Editing an antibody Fv against an anti-anti-sigma factor

The target was the anti-anti-sigma regulatory factor from Desulfobacteraceae: MVSKNQDKDGNLVMKIEGSLSAYDVGELKNRLLTGLTNYQGIVFDINGVTDCDTLGVQLLLSAKKTADKLNKTFHITGYSQSIQDAVTGVGLKAEDFLCFSKEA

The starting Fv, numbered sequentially along each chain, was: VH: EVQLVQSGAEVKKPGSSVKVSCKASGGNFRTHAISWVRQAPGQGLEWMGGIISLLGMANYAQKFQGRVTITADESTSTAYMELSSLRSEDTAVYYCARSGGGLLNFDSWGQGTLVTVSS VL: NFMLTQPHSVSESPGKTVTISCTRSSGSIGYSFVYWYQQRPGSAPTTVIYRDDKRPSGVPDRFSGSIDSSSNSASLTISGLKTEDEADYYCQSVDVDNDVAVFGGGTKLTVL

Computed backbone of the complex, before any changes:
Amino acid sequence: MVSKNQDKDGNLVMKIEGSLSAYDVGELKNRLLTGLTNYQGIVFDINGVTDCDTLGVQLLLSAKKTADKLNKTFHITGYSQSIQDAVTGVGLKAEDFLCFSKEA
Amino acid sequence: EVQLVQSGAEVKKPGSSVKVSCKASGGNFRTHAISWVRQAPGQGLEWMGGIISLLGMANYAQKFQGRVTITADESTSTAYMELSSLRSEDTAVYYCARSGGGLLNFDSWGQGTLVTVSS
Amino acid sequence: NFMLTQPHSVSESPGKTVTISCTRSSGSIGYSFVYWYQQRPGSAPTTVIYRDDKRPSGVPDRFSGSIDSSSNSASLTISGLKTEDEADYYCQSVDVDNDVAVFGGGTKLTVL
């Protein structure tokens, strides 16, 4: 599930709830590409993500890489243990590729 | 420093198609959005859609979905808008516009291309 | 899915100040940025205000933009009017739900 608004810097704010996995990444990929095409960047809120697999991680990395090529923002806000575990499970450090915030 | 130069005016019959070109100079063609906006005589501005060449994905306003095709050619730094099944109400000046911030805002505009649809 | 409503025309004398309104029909005007474009007769539009209240390089500081959440509107204000300011002015915002640019109907400014 995704909700959208625009922040004061012109980014599309996308909030994700539930799974970031093989069964959901195709639709989400299209929404991310549309966001990067239409707006100045994306703020991706992961607080609601309860499940993430390798394809979910690949989607996030691909979105960040695409944003970088476009000189656009791709910023992850919030925290999801599922995402952290999935990133670590493929041998990556969450701090090195994705900006995570552990806020109470 | 970015210039957008469009193809010349066209006169078309109803039911035909038109393809307008927009050649960009200066800036980074691959990464900047090119949008198309039209203006019927005496009327306001209407966004049609646009493309970022690097992504190869065009987005369209729902009103034009199925009739408009927007493409980009990186080798010539040229964007194209093709509108099919032309009607008399498609008579308008068609502008291309560029933005570094995406398809939905505009910081540089082409000179416009008048397309007249008459029988 | 909203509309932006502008007055059809406004007029004012050289040296005076004019304000052109842009009212959003549904949802908050603050949900997305407002842009303003000037279009002189026979010419392409040019940007005079972006992101609510910012001027591009080369636009005189007598042009200013503002947002009024209580009336759900944006405004373009032009002070020290000059005859060269005579043009059509369009506001524009973004319908984030539908990913579409929405233009106001335009305002014809006459400088008498």
């Amino acid at each position: 599930m995704v909700s959208k608004n625009q922040d004061k810097d012109g980014n599309l704010v996308m909030k994700i709830e539930g799974s970031l996995s093989a069964y959901d990444v195709g639709e989400l990929k299209n929404r991310l590409l549309t966001g990067l095409t239409n707006y100045q960047g994306i703020v991706f809120d992961i607080n609601g993500v309860t499940d993430c697999d390798t394809l979910g991680v690949q989607l996030l990395l691909s979105a960040k890489k695409t944003a970088d090529k476009l000189n656009k923002t791709f910023h992850i806000t919030g925290y999801s243990q599922s995402i952290q575990d999935a990133v670590t499970g493929v041998g990556l450090k969450a701090e090195d590729f994705l900006c995570f915030s552990k806020e109470a | 420093e970015v210039q957008l130069v469009q193809s010349g005016a066209e006169v078309k019959k109803p039911g035909s198609s038109v393809k307008v070109s927009c050649k960009a100079s200066g800036g980074n063609f691959r990464t900047h959005a090119i949008s198309w906006v039209r203006q019927a005589p005496g009327q306001g501005l209407e966004w049609m859609g646009g493309i970022i060449s690097l992504l190869g994905m065009a987005n369209y306003a729902q009103k034009f979905q199925g009739r408009v095709t927007i493409t980009a050619d990186e080798s010539t730094s040229t964007a194209y808008m093709e509108l099919s099944s032309l009607r008399s109400e498609d008579t308008a000046v068609y502008y291309c516009a560029r933005s570094g911030g995406g398809l939905l805002n505009f910081d540089s505009w082409g000179q416009g291309t008048l397309v007249t649809v008459s029988s | 899915n909203f509309m932006l409503t502008q007055p059809h025309s406004v007029s004012e004398s050289p040296g005076k100040t004019v304000t052109i309104s842009c009212t959003r029909s549904s949802g908050s005007i603050g949900y997305s940025f407002v842009y303003w474009y000037q279009q002189r007769p026979g010419s392409a539009p040019t940007t005079v205000i972006y992101r609510d209240d910012k001027r591009p390089s080369g636009v005189p500081d007598r042009f200013s933009g503002s947002i009024d959440s209580s009336s759900n509107s944006a405004s373009l204000t032009i002070s020290g009017l000059k005859t060269e300011d005579e043009a059509d002015y369009y506001c524009q915002s973004v319908d984030v739900d539908n990913d579409v640019a929405v233009f106001g109907g335009g305002t014809k400014l006459t400088v008498l």

All structures and outcomes here are computed predictions, and none has been checked by measurement.

Step 1. Heavy-chain leucine 103, which lay against target Thr37 and Asn38, was changed to threonine. Predicted binding improved, and this became the reference. Threonine kept a backbone hydrogen bond to Thr37 and added a hydrogen bond to Asn38. Its compact shape probably suited the site.

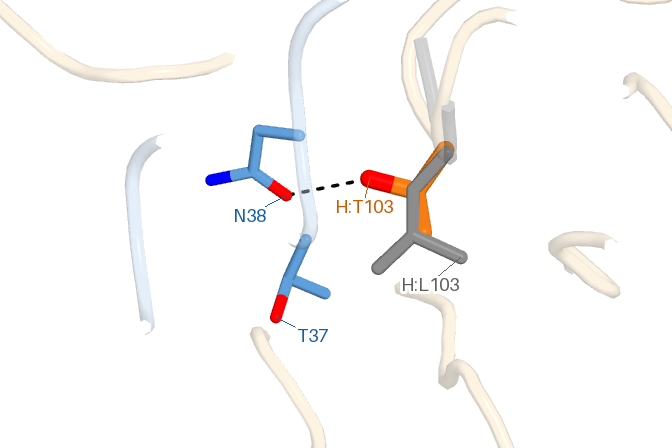
Heavy-chain leucine 103 (gray) to threonine (orange), with target Thr37 and Asn38 (blue). The close-ups each come from a single predicted structure, whose polar contacts are dashed; the text goes by what most predictions agree on, which may be fewer bonds.

Step 2. Light-chain aspartate 95, which grazed target Tyr39, went to valine, and light-chain valine 96, resting on target Lys4 and Asn5, to histidine. The pair ranked worse and was dropped. Val95 made no lasting contact, while His96 left Lys4 for Gln6 and Tyr39, perhaps too bulky for valine's place.

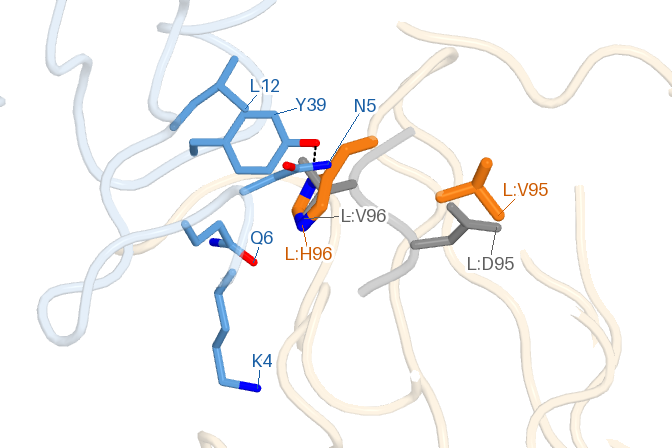
Light-chain aspartate 95 to valine and valine 96 to histidine, with target Lys4, Asn5 and Tyr39.

Step 3. Heavy-chain isoleucine 52, touching target Thr37, was changed to glutamine, and light-chain arginine 51, hydrogen-bonded to target Asp9 and Gln40, to asparagine. Computed binding went down, so the reference stood. Gln52 still met Thr37, but Asn51 was apparently too short to reach arginine's partners.

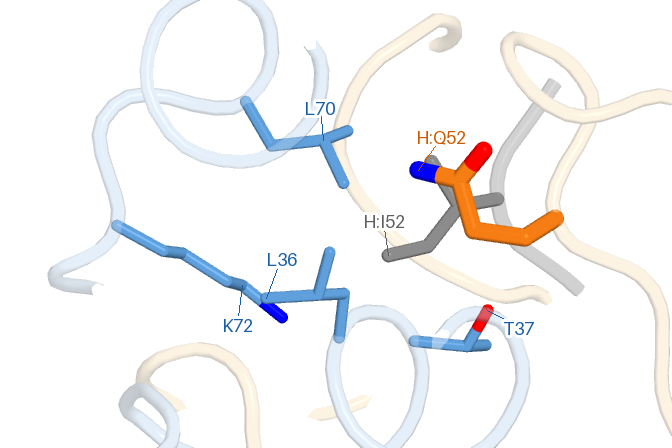
Heavy-chain isoleucine 52 to glutamine, with target Thr37 and Leu70.

Step 4. Light-chain serine 32, against target Gln6, went to threonine, and light-chain valine 96, against target Lys4 and Asn5, to proline. This variant was expected to be a weaker binder and was set aside. Thr32 only brushed Gln6, and Pro96 traded packing for a backbone hydrogen bond to Lys4. Looser packing at either site may explain the loss.

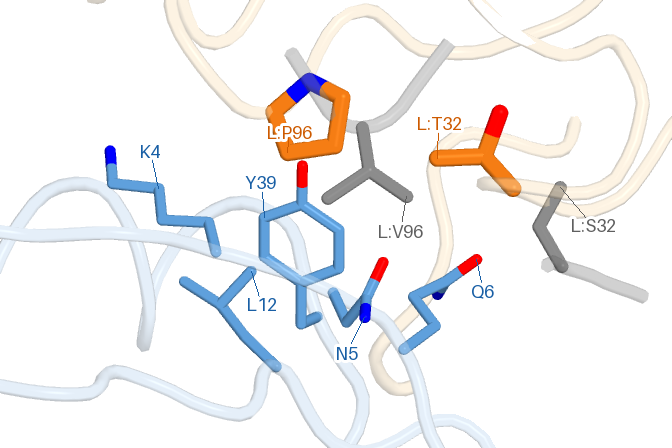
Light-chain serine 32 to threonine and valine 96 to proline, with target Lys4, Asn5 and Gln6.

Step 5. Heavy-chain leucine 104, which sat on target Asn38 and Tyr39, was changed to tyrosine, alongside light-chain valine 96 to proline again. The design ranked far worse and was discarded. It could not be placed reliably on the target. Since proline had accompanied a milder loss before, the bulky tyrosine was the likelier cause.

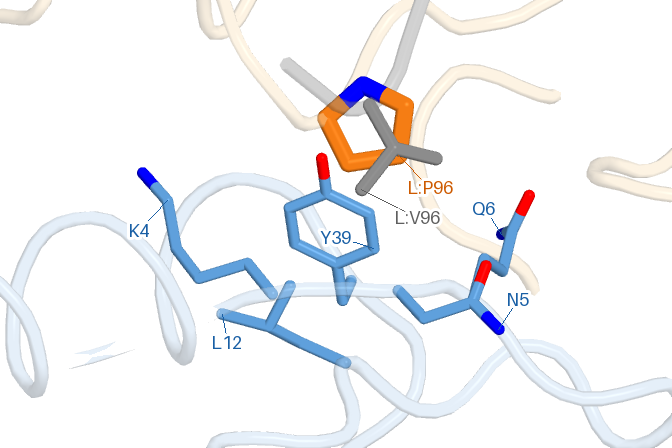
Light-chain valine 96 to proline, with target Lys4 and Asn5.

Step 6. Heavy-chain threonine 31, touching target Leu70, went to tryptophan, and heavy-chain glycine 100, skimming target Gln40 and Lys72, to glutamate. Predicted binding was sharply reduced, and neither edit was kept. No dependable arrangement of the complex emerged, so crowding by the larger side chains was only a guess.

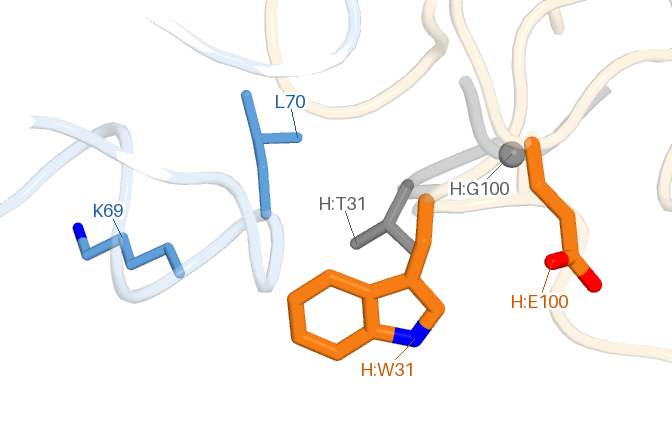
Heavy-chain threonine 31 to tryptophan and glycine 100 to glutamate, with target Lys69 and Leu70.

Step 7. Heavy-chain histidine 32, without a stable target contact, was changed to aspartate, and light-chain tyrosine 31, which grazed target Gln6, to serine. Together they were predicted to boost binding, and both entered the reference. Neither gained contacts, but light-chain Phe33 formed a backbone hydrogen bond to Gln6. Removing tyrosine's ring may have let that loop settle, though the edits were not tested apart.

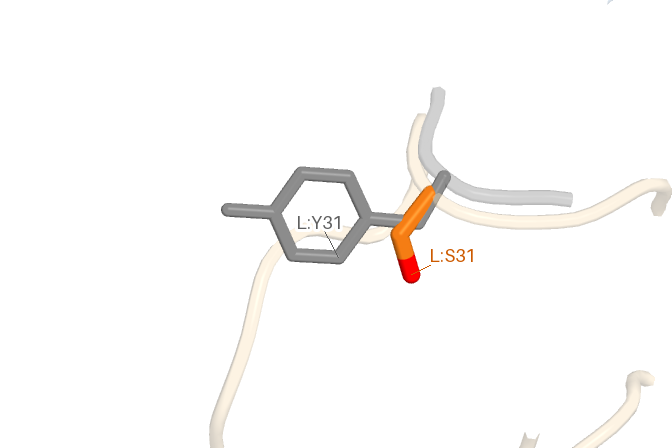
Light-chain tyrosine 31 to serine, with no target residue near enough to draw.

Step 8. Light-chain aspartate 99, salt-bridged to target Lys4 and hydrogen-bonded to target Tyr39, went to asparagine. Computed binding went down steeply, so aspartate stayed. The Tyr39 bond survived, but the salt bridge vanished and the binder shifted. Because the two side chains are nearly the same shape, the negative charge was probably what mattered.

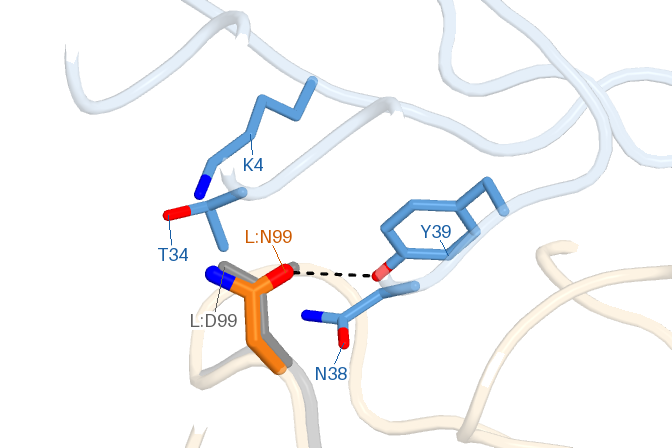
Light-chain aspartate 99 to asparagine, with target Lys4 and Tyr39.

Step 9. Heavy-chain isoleucine 52, on target Thr37, was changed to tyrosine, and light-chain serine 32, on target Gln6, to threonine. The result ranked far worse and was dropped. Thr32 held Gln6 and Tyr52 extended to target Lys72, but heavy-chain Thr103 lost its backbone bond to Thr37, and packing on target Lys69 and Leu70 thinned. The ring may have wedged the heavy-chain loops away.

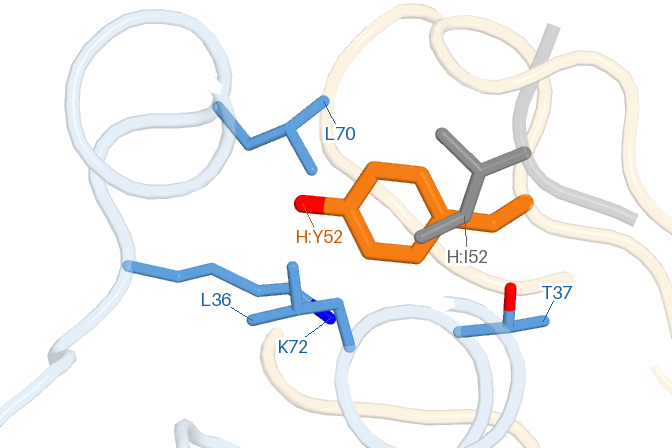
Heavy-chain isoleucine 52 to tyrosine, with target Thr37 and Lys72.

Step 10. Heavy-chain glycine 100, skimming target Gln40 and Lys72, went to tyrosine, and light-chain aspartate 99, partner of target Lys4 and Tyr39, to glutamate. Predicted binding was reduced, leaving the reference in place. Tyr100 gained no contact. Glu99 kept the salt bridge but hydrogen-bonded to target Asn38 instead of Tyr39, suggesting that length mattered as well as charge.

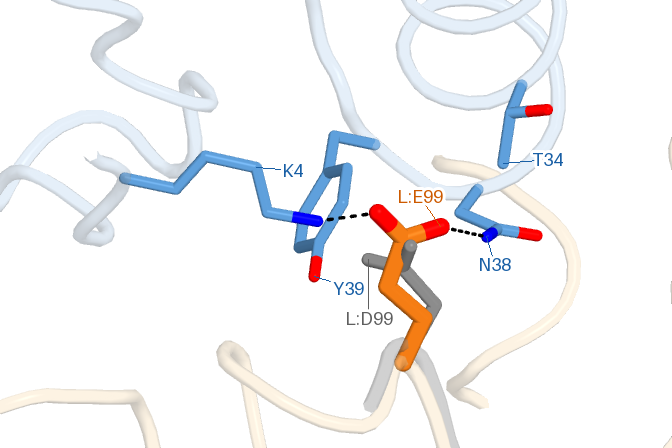
Light-chain aspartate 99 to glutamate, with target Lys4, Asn38 and Tyr39.

Step 11. Heavy-chain leucine 54, against target Lys69 and Leu70, was changed to tryptophan, and light-chain arginine 51, hydrogen-bonded to target Gln40, to leucine. The edits were predicted to diminish binding and were not retained. Trp54 met the same partners, while leucine's nonpolar side chain could not bond to Gln40, a plausible cost.

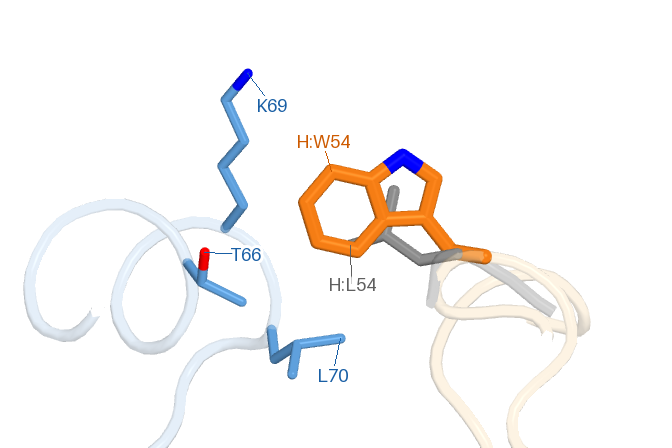
Heavy-chain leucine 54 to tryptophan, with target Lys69 and Leu70.

Step 12. Heavy-chain glycine 102, lightly touching target Thr37 through Tyr39 and Lys72, went to threonine, and heavy-chain threonine 103, bonded to Thr37 and Asn38, to isoleucine. Computed binding went down, and the reference held. Thr102 packed against target Asn38, Tyr39 and Gln40, while Ile103 lost the Asn38 hydrogen bond. The loop may have had little room for extra bulk.

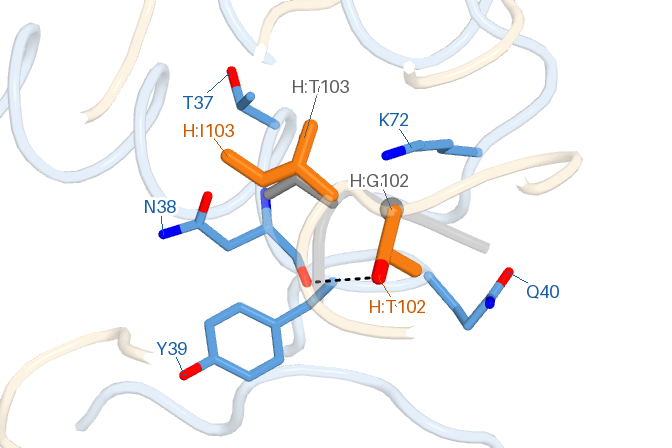
Heavy-chain glycine 102 to threonine and threonine 103 to isoleucine, with target Thr37 through Gln40.

Step 13. Heavy-chain glycine 101, then only brushing target Asn38, Tyr39 and Gln40, was changed to alanine. Predicted binding was essentially unchanged, and glycine stayed. Alanine packed against Gln40 and made a backbone hydrogen bond with it, so the methyl group seemed tolerated without net benefit.

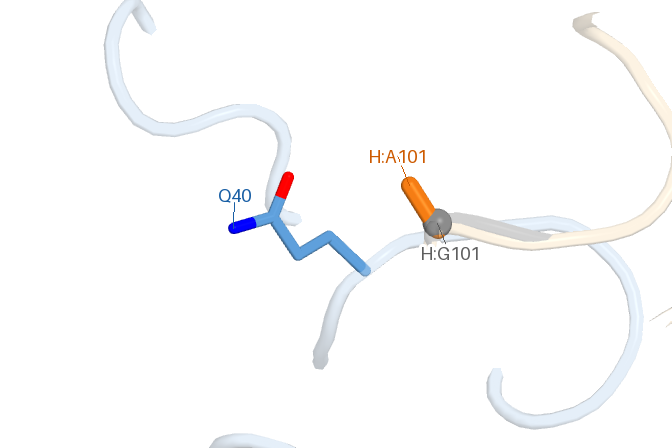
Heavy-chain glycine 101 to alanine, with target Gln40.

Step 14. Heavy-chain threonine 103, bonded to target Thr37 and Asn38, went to valine, as did light-chain phenylalanine 33, which covered target Lys8, Asp9 and Gly10. The design ranked better and became the reference. Val103 kept the Thr37 backbone bond and packed against Asn38, suggesting that threonine's hydroxyl was dispensable. Val33 rested on target Gln6 and Lys8, and light-chain Ser31 gained a backbone bond to Gln6, perhaps because the loop sat closer.

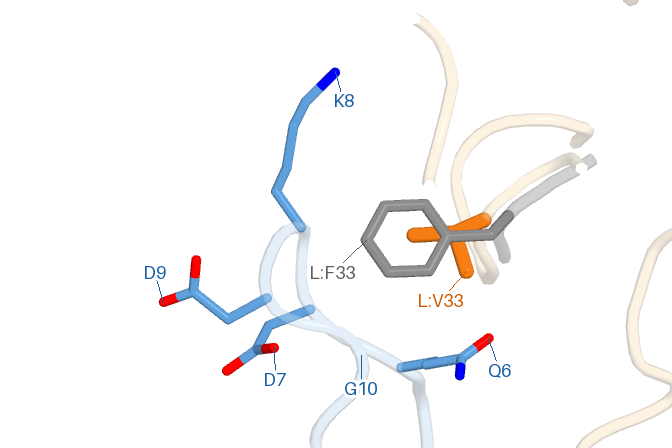
Light-chain phenylalanine 33 to valine, with target Gln6 through Gly10.

Step 15. Heavy-chain isoleucine 52, on target Thr37, was changed to methionine, and light-chain valine 33, on target Gln6 and Lys8, back to phenylalanine. A much weaker binder was expected, and both edits were dropped. Phe33 resumed its earlier contacts, and Met52 reached target Leu70 and Lys72 as well as Thr37. These contacts did not explain so large a loss.

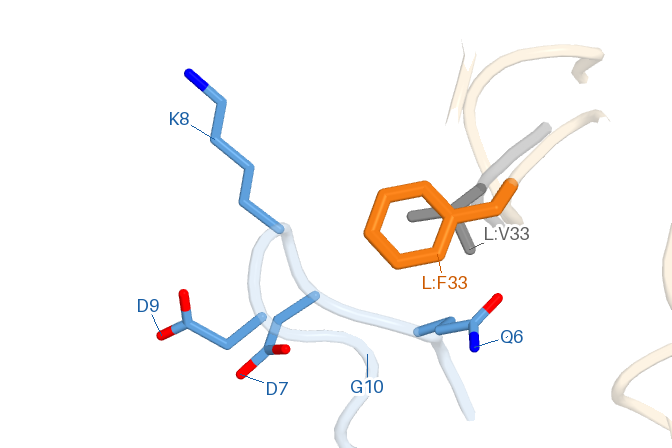
Light-chain valine 33 to phenylalanine, with target Gln6 through Gly10.

Step 16. Heavy-chain leucine 104, against target Asn38 and Tyr39, went to valine, and light-chain valine 96, against target Lys4 and Asn5, to threonine. The pair ranked worse and was not kept. Val104 retained its partners, while Thr96 added a hydrogen bond to the Lys4 backbone and touched target Leu12 and Tyr39. Burying a hydroxyl or shortening the leucine may have outweighed those gains.

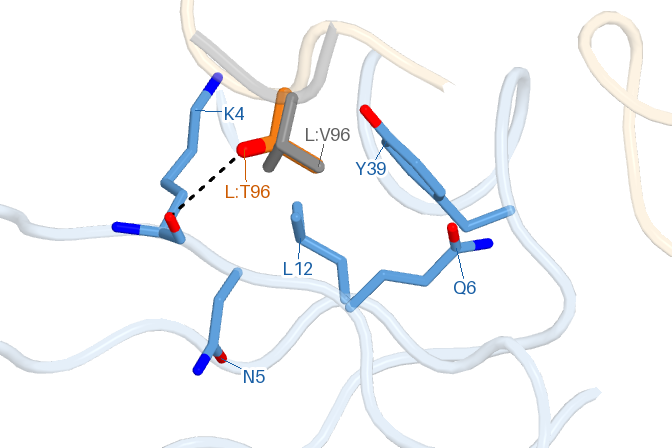
Light-chain valine 96 to threonine, with target Lys4, Leu12 and Tyr39.

The best design, from step 14, ranked far better than the start. It carried heavy-chain histidine 32 to aspartate and leucine 103 to valine, with light-chain tyrosine 31 to serine and phenylalanine 33 to valine.

Its sequence was: VH: EVQLVQSGAEVKKPGSSVKVSCKASGGNFRTDAISWVRQAPGQGLEWMGGIISLLGMANYAQKFQGRVTITADESTSTAYMELSSLRSEDTAVYYCARSGGGVLNFDSWGQGTLVTVSS VL: NFMLTQPHSVSESPGKTVTISCTRSSGSIGSSVVYWYQQRPGSAPTTVIYRDDKRPSGVPDRFSGSIDSSSNSASLTISGLKTEDEADYYCQSVDVDNDVAVFGGGTKLTVL

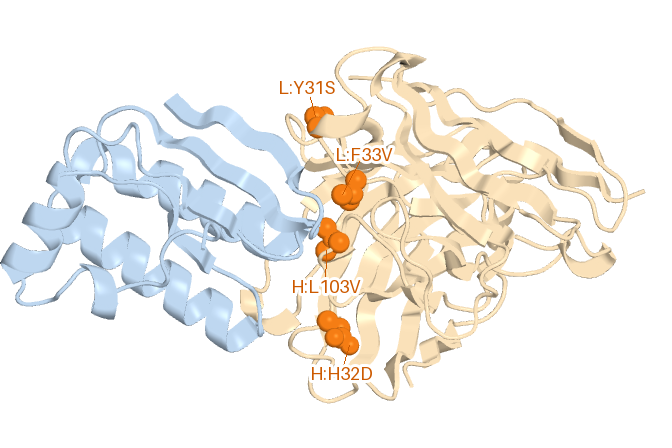
The final complex, with the target pale blue, the binder pale orange and the changed side chains as orange spheres.

Against this target, the predictions favored an aliphatic heavy-chain surface, with Ile52, Leu54, Leu55 and Met57 covering the target helices around Leu33, Thr37 and Leu70. They preferred a small branched residue at heavy-chain 103, its backbone bonded to target Thr37, and leucine at heavy-chain 104 against target Asn38 and Tyr39.

On the light-chain side, the clearest preference was for Asp99, whose charge paired with target Lys4. The favored design also placed compact light-chain residues 31 to 33 along target Gln6, light-chain Val96 against target Lys4 and Asn5, and the long, polar light-chain Arg51 within reach of target Asp9. The predictions argued against neutralizing light-chain Asp99, shortening light-chain Arg51, or adding bulk at heavy-chain 52, 100, 102 or 104, although only the first of these was tested alone.